# Designing a nanobody against a DUF2019 domain-containing protein from Eubacteriales

The target is a DUF2019 domain-containing protein from Eubacteriales.

Target sequence: MSDINAIILEFVDASINNGIAQENGNSNQANKFYRVIQKKIKWLNEHGEICNPIFLKLLHHENDYVRYYTACALLHAKNNDALDTLLALTEKKGLVGFSSKMTIKEYKEGNI

Starting nanobody, numbered straight along its chain: EVQLVESGGGLVQAGGSLRLSCVASGITVSMKRIAWYRQPPGNERDWVATIVGRKIYYADSVKGRFTVSRDNAKNTLYLQMNSLEPEDTATYYCWDPFRMIWGQGTLVTVSS

Here is the predicted structure of the unmutated complex.
Amino acid sequence: MSDINAIILEFVDASINNGIAQENGNSNQANKFYRVIQKKIKWLNEHGEICNPIFLKLLHHENDYVRYYTACALLHAKNNDALDTLLALTEKKGLVGFSSKMTIKEYKEGNI
Amino acid sequence: EVQLVESGGGLVQAGGSLRLSCVASGITVSMKRIAWYRQPPGNERDWVATIVGRKIYYADSVKGRFTVSRDNAKNTLYLQMNSLEPEDTATYYCWDPFRMIWGQGTLVTVSS
Repeated sequence: MSDINAIILEFVDASINNGIAQENGNSNQANKFYRVIQKKIKWLNEHGEICNPIFLKLLHHENDYVRYYTACALLHAKNNDALDTLLALTEKKGLVGFSSKMTIKEYKEGNI
Repeated sequence: EVQLVESGGGLVQAGGSLRLSCVASGITVSMKRIAWYRQPPGNERDWVATIVGRKIYYADSVKGRFTVSRDNAKNTLYLQMNSLEPEDTATYYCWDPFRMIWGQGTLVTVSS
């Protein structure tokens, strides 16, 4: 298994588990998986893999938290599909919808 | 590595007041977009208040009794809670909606 495939798998698993923890109010677990997610995104950026087609396809993943974290990672690269993904996620109830709205606000204000 | 830490919780009699603090650490954390949530014993986590830039929004149940303020120099958000009622008993959390990270929580117990 190549390093890139393992990194993307771990990112997906961490994103799914973050979503479960967020929705269940398990703050410690949510924060733990957030750190894993950010570590994998950092790896992708450092190795020039942030635009890898396997990662880009995650904008259309079935899990909303996978889509959210993928879109956030791609916003700094000015990816238009990432912004469209966040806009669609604003329609979701709960924390992911709220976070998508706030992320779009930060992006439009030039803070990211 | 971003962290949110709540403090100021404790035991207070009905009609009393408490001030909670949410201190952010980490170079990228901003107090411009932070929410307060609370979780009553045995219940789901409820929204309390949100600051977005200069605008502050409150849940109807706390409006007029709770006030959010911010000290950007200390990277701290405050929740001033007045006229406390037994129904305000909960663990109070701050939450960064942009990064989806939680504080550890601070317990507020309001006795009759």

Every structure and every outcome described here is a model's prediction; no experiment has tested any of them.

## F98L and M100S

Would you expect F98L and M100S, made together in the third binding loop (CDR3), to loosen this binder's hold on the target? In the starting design, which is the first reference, the backbone of Phe98 hydrogen-bonds to the target's Tyr68, and the residue rests against the target's Thr103, Glu106 and Ile112. The backbone of Met100 bonds to the target's Gln22, and Met100 nestles among the target's Gln22, Tyr65, Tyr68, Leu95 and Ser99.

Yes, the hold is predicted to loosen, so the reference stays. Leu98 leans on the target's Met102 and Glu106 but loses the backbone bond to Tyr68. Ser100 keeps its bond to Gln22 and gains one to the target's Tyr69, yet otherwise meets only Tyr34. Perhaps small, polar serine fills Met100's place poorly, though the edits cannot be separated.

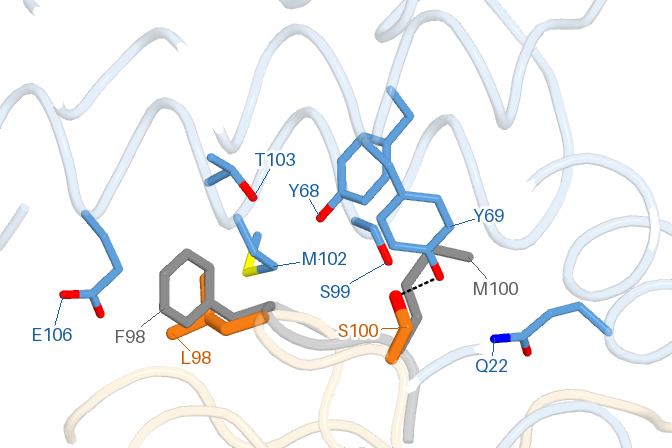
F98L and M100S, with the old side chains in gray, the new ones in orange and the target's Gln22, Tyr68, Tyr69 and Met102 among the residues in blue. Here and below, any dashes link polar atoms that lie close in one sampled model; the discussion ignores those that don't recur across predictions.

## F98H and M100Y

I would appreciate it if you could let me know whether F98H plus M100Y tends to improve or spoil binding to the target. The same two CDR3 positions change in the same starting design, so the contacts at stake are again those of Phe98 with Tyr68, Thr103, Glu106 and Ile112, and those of Met100 with its cluster around Gln22 and Tyr68.

It tends to spoil it, by a large predicted margin, and the reference stays. The model finds no dependable position for either new side chain, so there are no contacts to read. One inference is that rigid, bulky tyrosine does not fit where flexible methionine did, but histidine may share the blame.

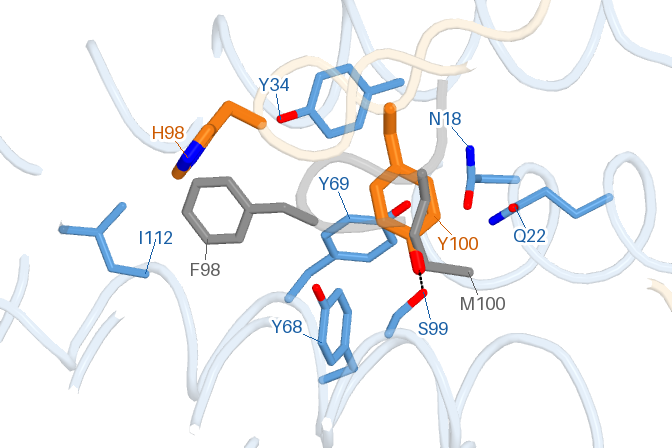
Close-up of F98H and M100Y beside the target's Gln22, Tyr68, Tyr69 and Ile112.

## V52A, Y57E and F98L

Should I prioritize V52A, Y57E and F98L together when choosing which binders to make? Val52, in the second binding loop (CDR2), rests against the target's Met102 and Lys105. Tyr57, also in CDR2, has no steady contact with the target. Phe98 has the contacts already described.

Yes, prioritize it; binding is predicted to rise, and this triple variant becomes the reference. Ala52 only grazes Met102, and Glu57 still meets nothing steadily. Leu98 touches Met102, Thr103 and Glu106, and this time keeps the backbone bond to Tyr68. Flexible, greasy leucine may suit Met102 well, but no single edit can be credited.

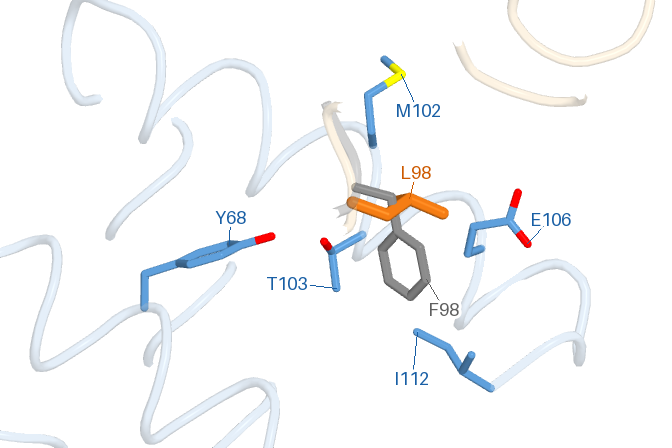
Close-up of F98L beside the target's Tyr68, Met102, Thr103, Glu106 and Ile112.

## L98V and I101D

Is it correct to say that the variant with L98V and I101D outperforms the reference in binding the target? Both positions are in CDR3. Leu98 bonds through its backbone to the target's Tyr68 and lies against Met102, Thr103 and Glu106. Ile101 rests on the target's Tyr34.

Incorrect; it is predicted to underperform badly, and the reference stays. Val98 keeps the backbone bond but touches only Thr103 besides. Asp101 leaves Tyr34 and just brushes the target's Asn31. A salt bridge between the binder's Glu1 and the target's Arg35 also disappears. A charged aspartate is probably a poor stand-in for greasy isoleucine beside an aromatic ring, though the shorter Val98 may contribute.

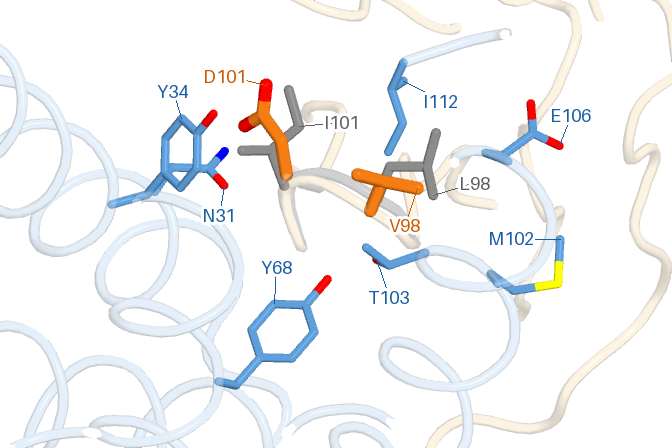
Close-up of L98V and I101D beside the target's Asn31, Tyr34, Tyr68, Met102 and Thr103.

## T28P, K55S and P97I

Would you expect T28P, K55S and P97I to loosen the binder's hold? Thr28, in the first binding loop (CDR1), and Lys55, in CDR2, have no steady contact with the target. Pro97, in CDR3, sits against the target's Phe98 and Met102, and its backbone bonds to the target's Ser99.

No, the hold is predicted to tighten, and this variant becomes the reference. Pro28 and Ser55 still touch nothing steadily. Ile97 keeps all of proline's contacts and also rests on Ser99. The Glu1 salt bridge to Arg35 is lost here too, so that loss need not be costly. Isoleucine's larger greasy surface is a plausible source of the gain, but the other edits were never separated from it.

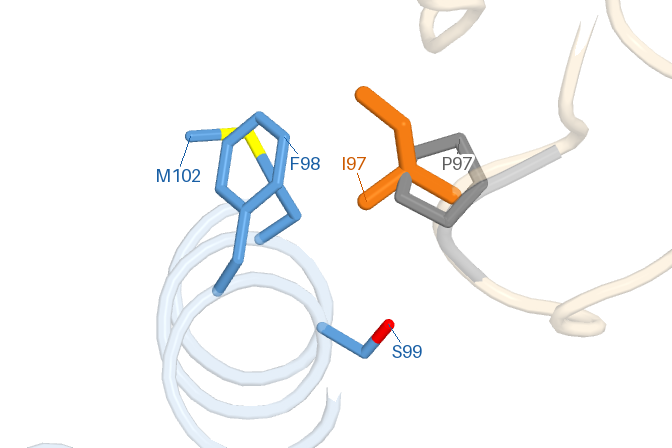
Close-up of P97I beside the target's Phe98, Ser99 and Met102.

## R99L, M100Y and I101F

I would appreciate it if you could let me know whether R99L, M100Y and I101F together tend to improve or spoil binding. These are three neighbors in CDR3. Arg99 lies against the target's Tyr34, Met100 fills its cluster around Gln22 and Tyr68, and Ile101 touches the target's Asn31 and Tyr34.

They tend to spoil it, with a large predicted drop, and the reference stays. None of the three new side chains settles into a trustworthy position. Two added aromatic rings may simply be too bulky for this stretch, while the loss of arginine's charge is another candidate. The trial cannot choose between them.

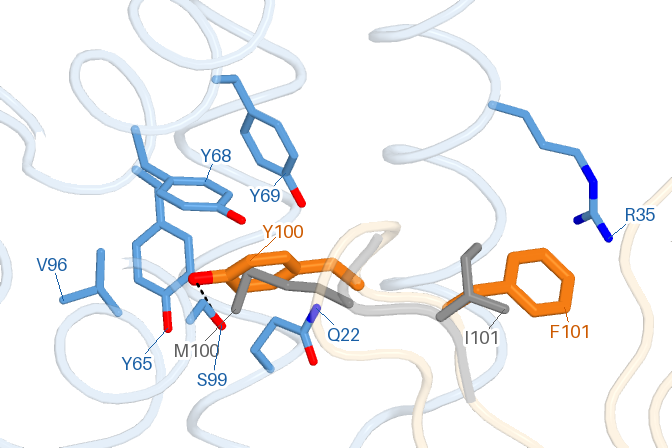
Close-up of M100Y and I101F beside the target's Gln22, Tyr65, Tyr68, Tyr69 and Ser99.

## R33K, A35F and I97F

Should I prioritize R33K, A35F and I97F? Arg33, in CDR1, forms salt bridges with the target's Glu106 and Glu109, although it also lies close to the like-charged Lys105. Ala35, in CDR1 as well, has no steady contact. Ile97 rests on the target's Phe98, Ser99 and Met102, with a backbone bond to Ser99.

No, deprioritize it; binding is predicted to fall sharply, and the reference stays. Lys33 keeps only the Glu106 salt bridge. Phe35 now meets the target's Phe98, while Phe97 shifts to Met102, Thr103 and Glu106, with backbone bonds to Tyr68 and Ser99. Two bulky rings may have displaced the loop from its earlier fit, though this is only an inference.

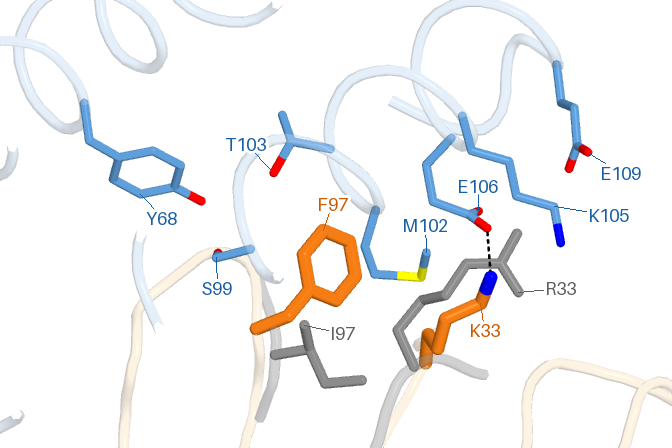
Close-up of R33K and I97F beside the target's Ser99, Met102, Thr103, Glu106 and Glu109.

## A52Y, L98M and R99K

Is it correct to say that A52Y, L98M and R99K together outperform the reference? Ala52 barely reaches the target's Met102. Leu98 has its backbone bond to Tyr68 and its contacts with Met102, Thr103 and Glu106. Arg99 lies on Tyr34.

Incorrect; predicted performance is on par, and the reference stays. Tyr52 gains contact with Met102 and Lys105, Met98 adds Ile112 to leucine's contacts, and Lys99 stays on Tyr34. Meanwhile the binder's Arg33 moves from Lys105 to Met102, and Ile97 leaves Ser99. The swaps at 98 and 99 conserve character, greasy for greasy and positive for positive, which may be why so little changes.

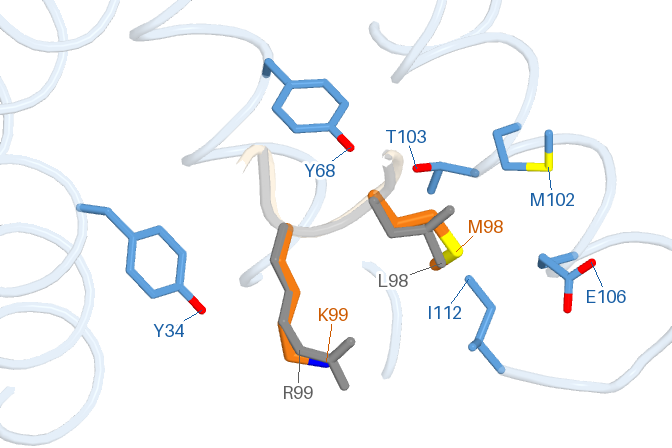
Close-up of L98M and R99K beside the target's Tyr34, Tyr68, Met102, Glu106 and Ile112.

## R33L and I101S

Would you expect R33L with I101S to loosen the hold on the target? Arg33 carries the salt bridges to the target's Glu106 and Glu109, and Ile101 rests against Asn31 and Tyr34.

Yes, it is predicted to loosen greatly, and the reference stays. Leu33 still touches Glu106 but has no charge to pair with it. Ser101 only skims Asn31 and Tyr34. The side chain of the binder's Arg45 also trades its bond to the backbone of Gly25 for one to the backbone of Gln22. Losing a positive charge beside acidic residues is a reasonable explanation, as is losing isoleucine's greasy bulk; both happen at once.

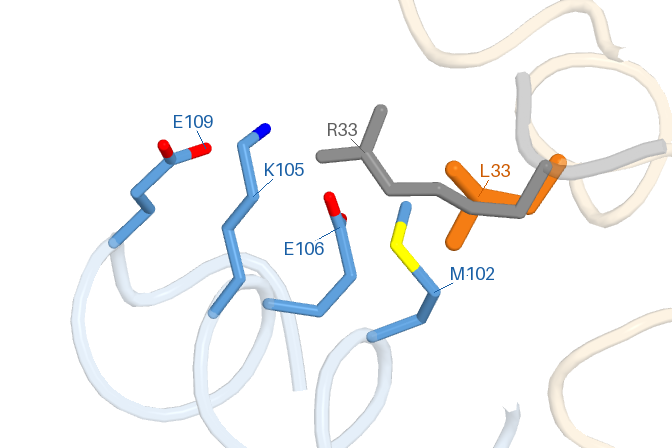
Close-up of R33L beside the target's Met102, Lys105, Glu106 and Glu109.

## I97V and I101R

I would appreciate it if you could let me know whether I97V combined with I101R tends to improve or spoil binding. Ile97 lies on the target's Phe98, Ser99 and Met102, with its backbone bonded to Ser99. Ile101 lies on Asn31 and Tyr34.

It tends to spoil it, again by a wide predicted margin, and the reference stays. Val97 keeps everything except the contact with Ser99's side of the site, and Arg101 keeps Tyr34 but loses Asn31. These contact changes look too small to account for the drop. Exchanging a greasy residue for a large charged one at 101 is the more drastic edit, so it is the likelier suspect.

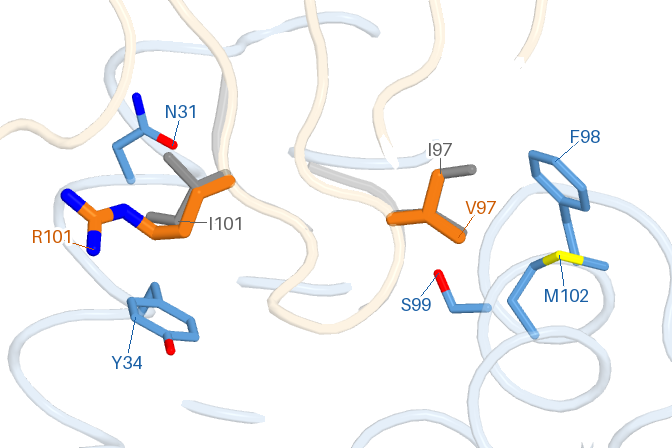
Close-up of I97V and I101R beside the target's Asn31, Tyr34, Phe98, Ser99 and Met102.

## I97W and M100Y

Should I prioritize I97W and M100Y? Ile97 has the contacts just described, and Met100 still sits among Gln22, Tyr65, Tyr68, Leu95 and Ser99.

No, deprioritize it; binding is predicted to fall steeply, and the reference stays. The model cannot place either new ring reliably. Size is the simplest inference, since both edits put a large aromatic group where a slimmer side chain fitted. M100Y has now come with an unplaceable loop in each of its trials, though never alone.

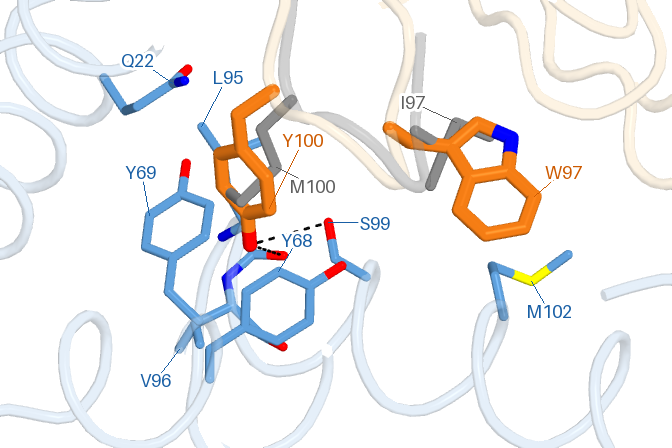
Close-up of I97W and M100Y beside the target's Gln22, Tyr68, Leu95, Ser99 and Met102.

## R33Y and L98A

Is it correct to say that the variant with R33Y and L98A outperforms the reference? Arg33 has its salt bridges to Glu106 and Glu109, and Leu98 its backbone bond to Tyr68 plus contacts with Met102, Thr103 and Glu106.

Incorrect; it is predicted to perform on par, and the reference stays. Tyr33 touches Met102, Lys105, Glu106 and Glu109 and hydrogen-bonds to Glu109. Ala98 keeps only the backbone bond. Tyrosine's broad, partly polar side chain may make up for the missing charge, and the side chain at 98 seems less critical than its contacts suggest.

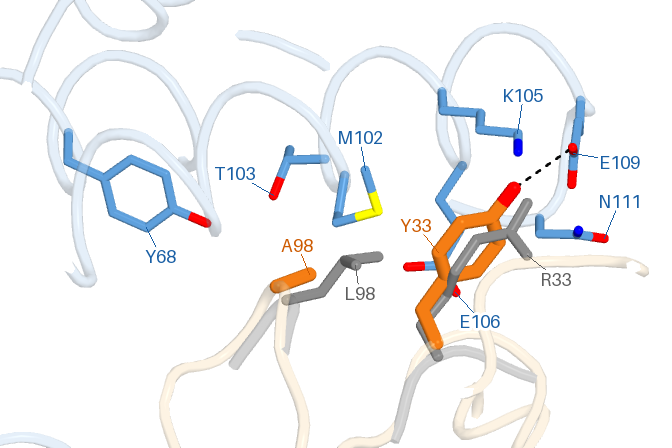
Close-up of R33Y and L98A beside the target's Tyr68, Met102, Lys105, Glu106 and Glu109.

## I97Y and R99N

Would you expect I97Y and R99N to loosen the hold? Ile97 rests on the target's Phe98, Ser99 and Met102, and Arg99 on Tyr34.

Yes, it is predicted to loosen, and the reference stays. Tyr97 keeps its backbone bond to Ser99 and its contacts with Phe98 and Met102, and Asn99 stays on Tyr34. Elsewhere, Arg33 loses its salt bridge to Glu109 and its contact with Lys105. Asparagine's lack of charge and tyrosine's bulk are both possible causes, and the contacts do not decide between them.

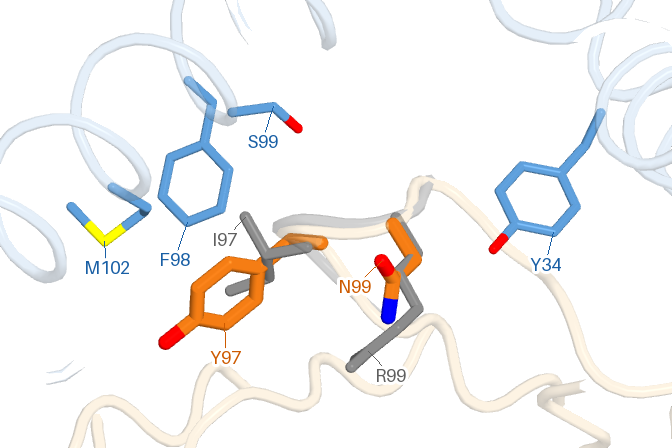
Close-up of I97Y and R99N beside the target's Tyr34, Phe98, Ser99 and Met102.

## R99W, M100A and I101S

I would appreciate it if you could let me know whether R99W, M100A and I101S tend to improve or spoil binding. Arg99 and Ile101 both meet Tyr34, Ile101 also meets Asn31, and Met100 occupies its usual cluster.

They tend to spoil it, with a large predicted loss, and the reference stays. No new side chain has a position worth trusting. Alanine and serine remove much of the greasy bulk at 100 and 101, while tryptophan replaces a charge with a big ring; any of these could matter.

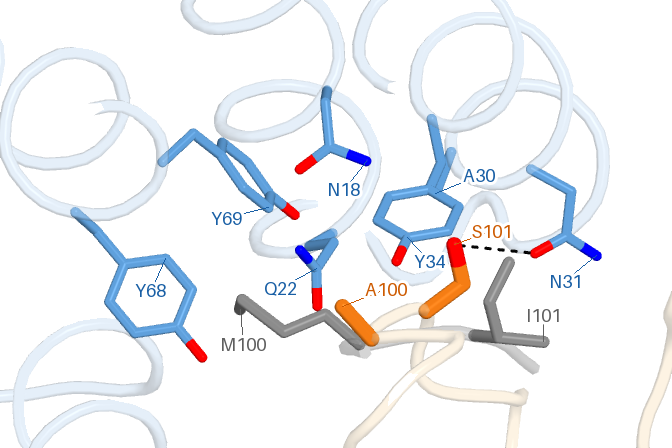
Close-up of M100A and I101S beside the target's Gln22, Asn31, Tyr34, Tyr68 and Tyr69.

## K32L and L98I

Should I prioritize K32L and L98I? Lys32, in CDR1, hardly reaches the target's Asn111. Leu98 has its backbone bond to Tyr68 and touches Met102, Thr103 and Glu106.

Yes, prioritize it; binding is predicted to rise, and this variant becomes the reference. Leu32 has no steady contact, and Ile98 keeps the backbone bond, Met102 and Glu106 but not Thr103. Arg33 and Ala52 now rest on Met102, while Arg33 leaves like-charged Lys105 and gives up its salt bridge to Glu109. Easing that repulsion may help, but Arg33 also left Lys105 in the weaker I97Y and R99N variant, so it cannot be the whole story.

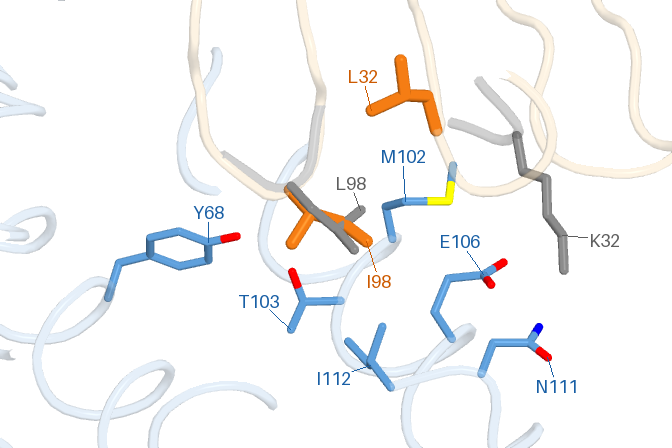
Close-up of K32L and L98I beside the target's Tyr68, Met102, Thr103, Glu106 and Asn111.

## R33K, I97L and R99E

Is it correct to say that R33K, I97L and R99E together outperform the reference? Arg33 now touches Met102 and Glu106, with a salt bridge to Glu106. Ile97 rests on Phe98 and Met102, its backbone bonded to Ser99, and Arg99 lies on Tyr34.

Incorrect; it is predicted to underperform badly, and the reference stays. Lys33 and Leu97 reproduce the old contacts, and Glu99 even adds a hydrogen bond to Tyr34. The binder's Trp95 gains a bond to Gln22, while Ile98 leaves Glu106. The contacts do not explain so large a drop; the reversed charge at 99 is a suspect, no more.

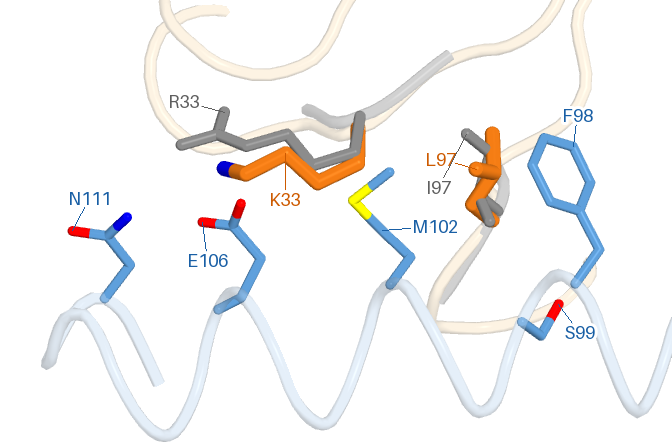
Close-up of R33K and I97L beside the target's Phe98, Ser99, Met102 and Glu106.

## M31L and I98L

Would you expect M31L and I98L to loosen the hold? Met31, in CDR1, has no steady contact. Ile98 has its backbone bond to Tyr68 and touches Met102 and Glu106.

No, the hold is predicted to be unchanged, and the reference stays. Leu31 remains without steady contact, and Leu98 regains Thr103 while keeping the rest. Isoleucine and leucine are alike in size and greasiness, which fits the even result.

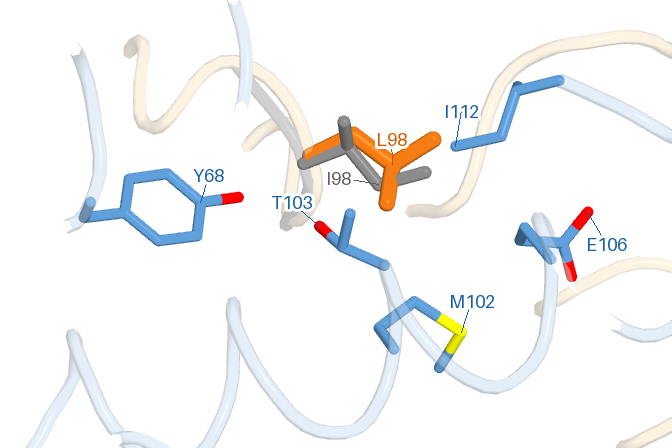
Close-up of I98L beside the target's Tyr68, Met102, Thr103, Glu106 and Ile112.

## The best design

The variant made by K32L and L98I is the overall best. It also carries T28P, V52A, K55S, Y57E and P97I, and it is predicted to bind far better than the starting design, through a confidently modelled interface.

Final sequence: EVQLVESGGGLVQAGGSLRLSCVASGIPVSMLRIAWYRQPPGNERDWVATIAGRSIEYADSVKGRFTVSRDNAKNTLYLQMNSLEPEDTATYYCWDIIRMIWGQGTLVTVSS

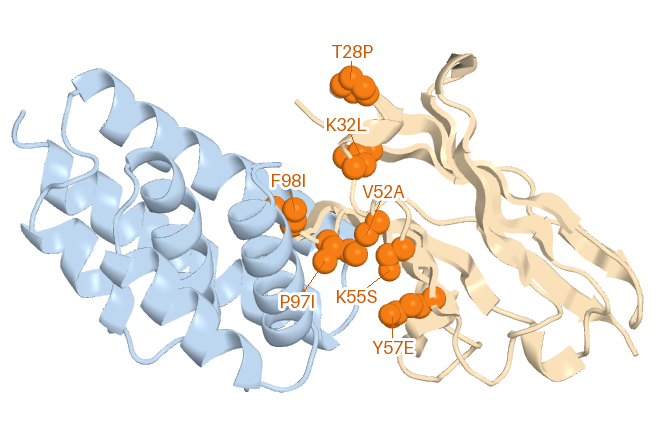
The whole final complex, with the target in pale blue, the binder in pale orange and the side chains that differ from the start as orange spheres.

## What this target wants from a binder

The predictions favor a CDR3 that is mostly greasy but keeps a positive charge at position 99. Most edits were tested in company, so these lessons are leanings.

At 100, methionine suits the cluster of Gln22, Tyr65, Tyr68, Leu95 and Ser99; tyrosine, serine and alanine all came with losses. At 101, isoleucine beside Tyr34 is favored, and charged, small polar or bulky aromatic replacements are best avoided. At 97, isoleucine against Phe98 and Met102 is the best seen, while aromatic rings, valine and leucine came only with losses.

Position 98 is more forgiving. Leucine, isoleucine and methionine all appear in designs that hold up, and so does alanine, each with the backbone bond to Tyr68 intact. At 99, arginine or lysine is favored over neutral or negative residues.

At 33, arginine paired with Glu106 is favored, and tyrosine may substitute. Leucine came with a loss, as did lysine, even with its salt bridge kept. At 52, small alanine suffices, and tyrosine's extra contacts brought no clear gain.

Arg45, Trp95 and Trp102 also touch the target but were never edited, so leaving them alone is the cautious choice.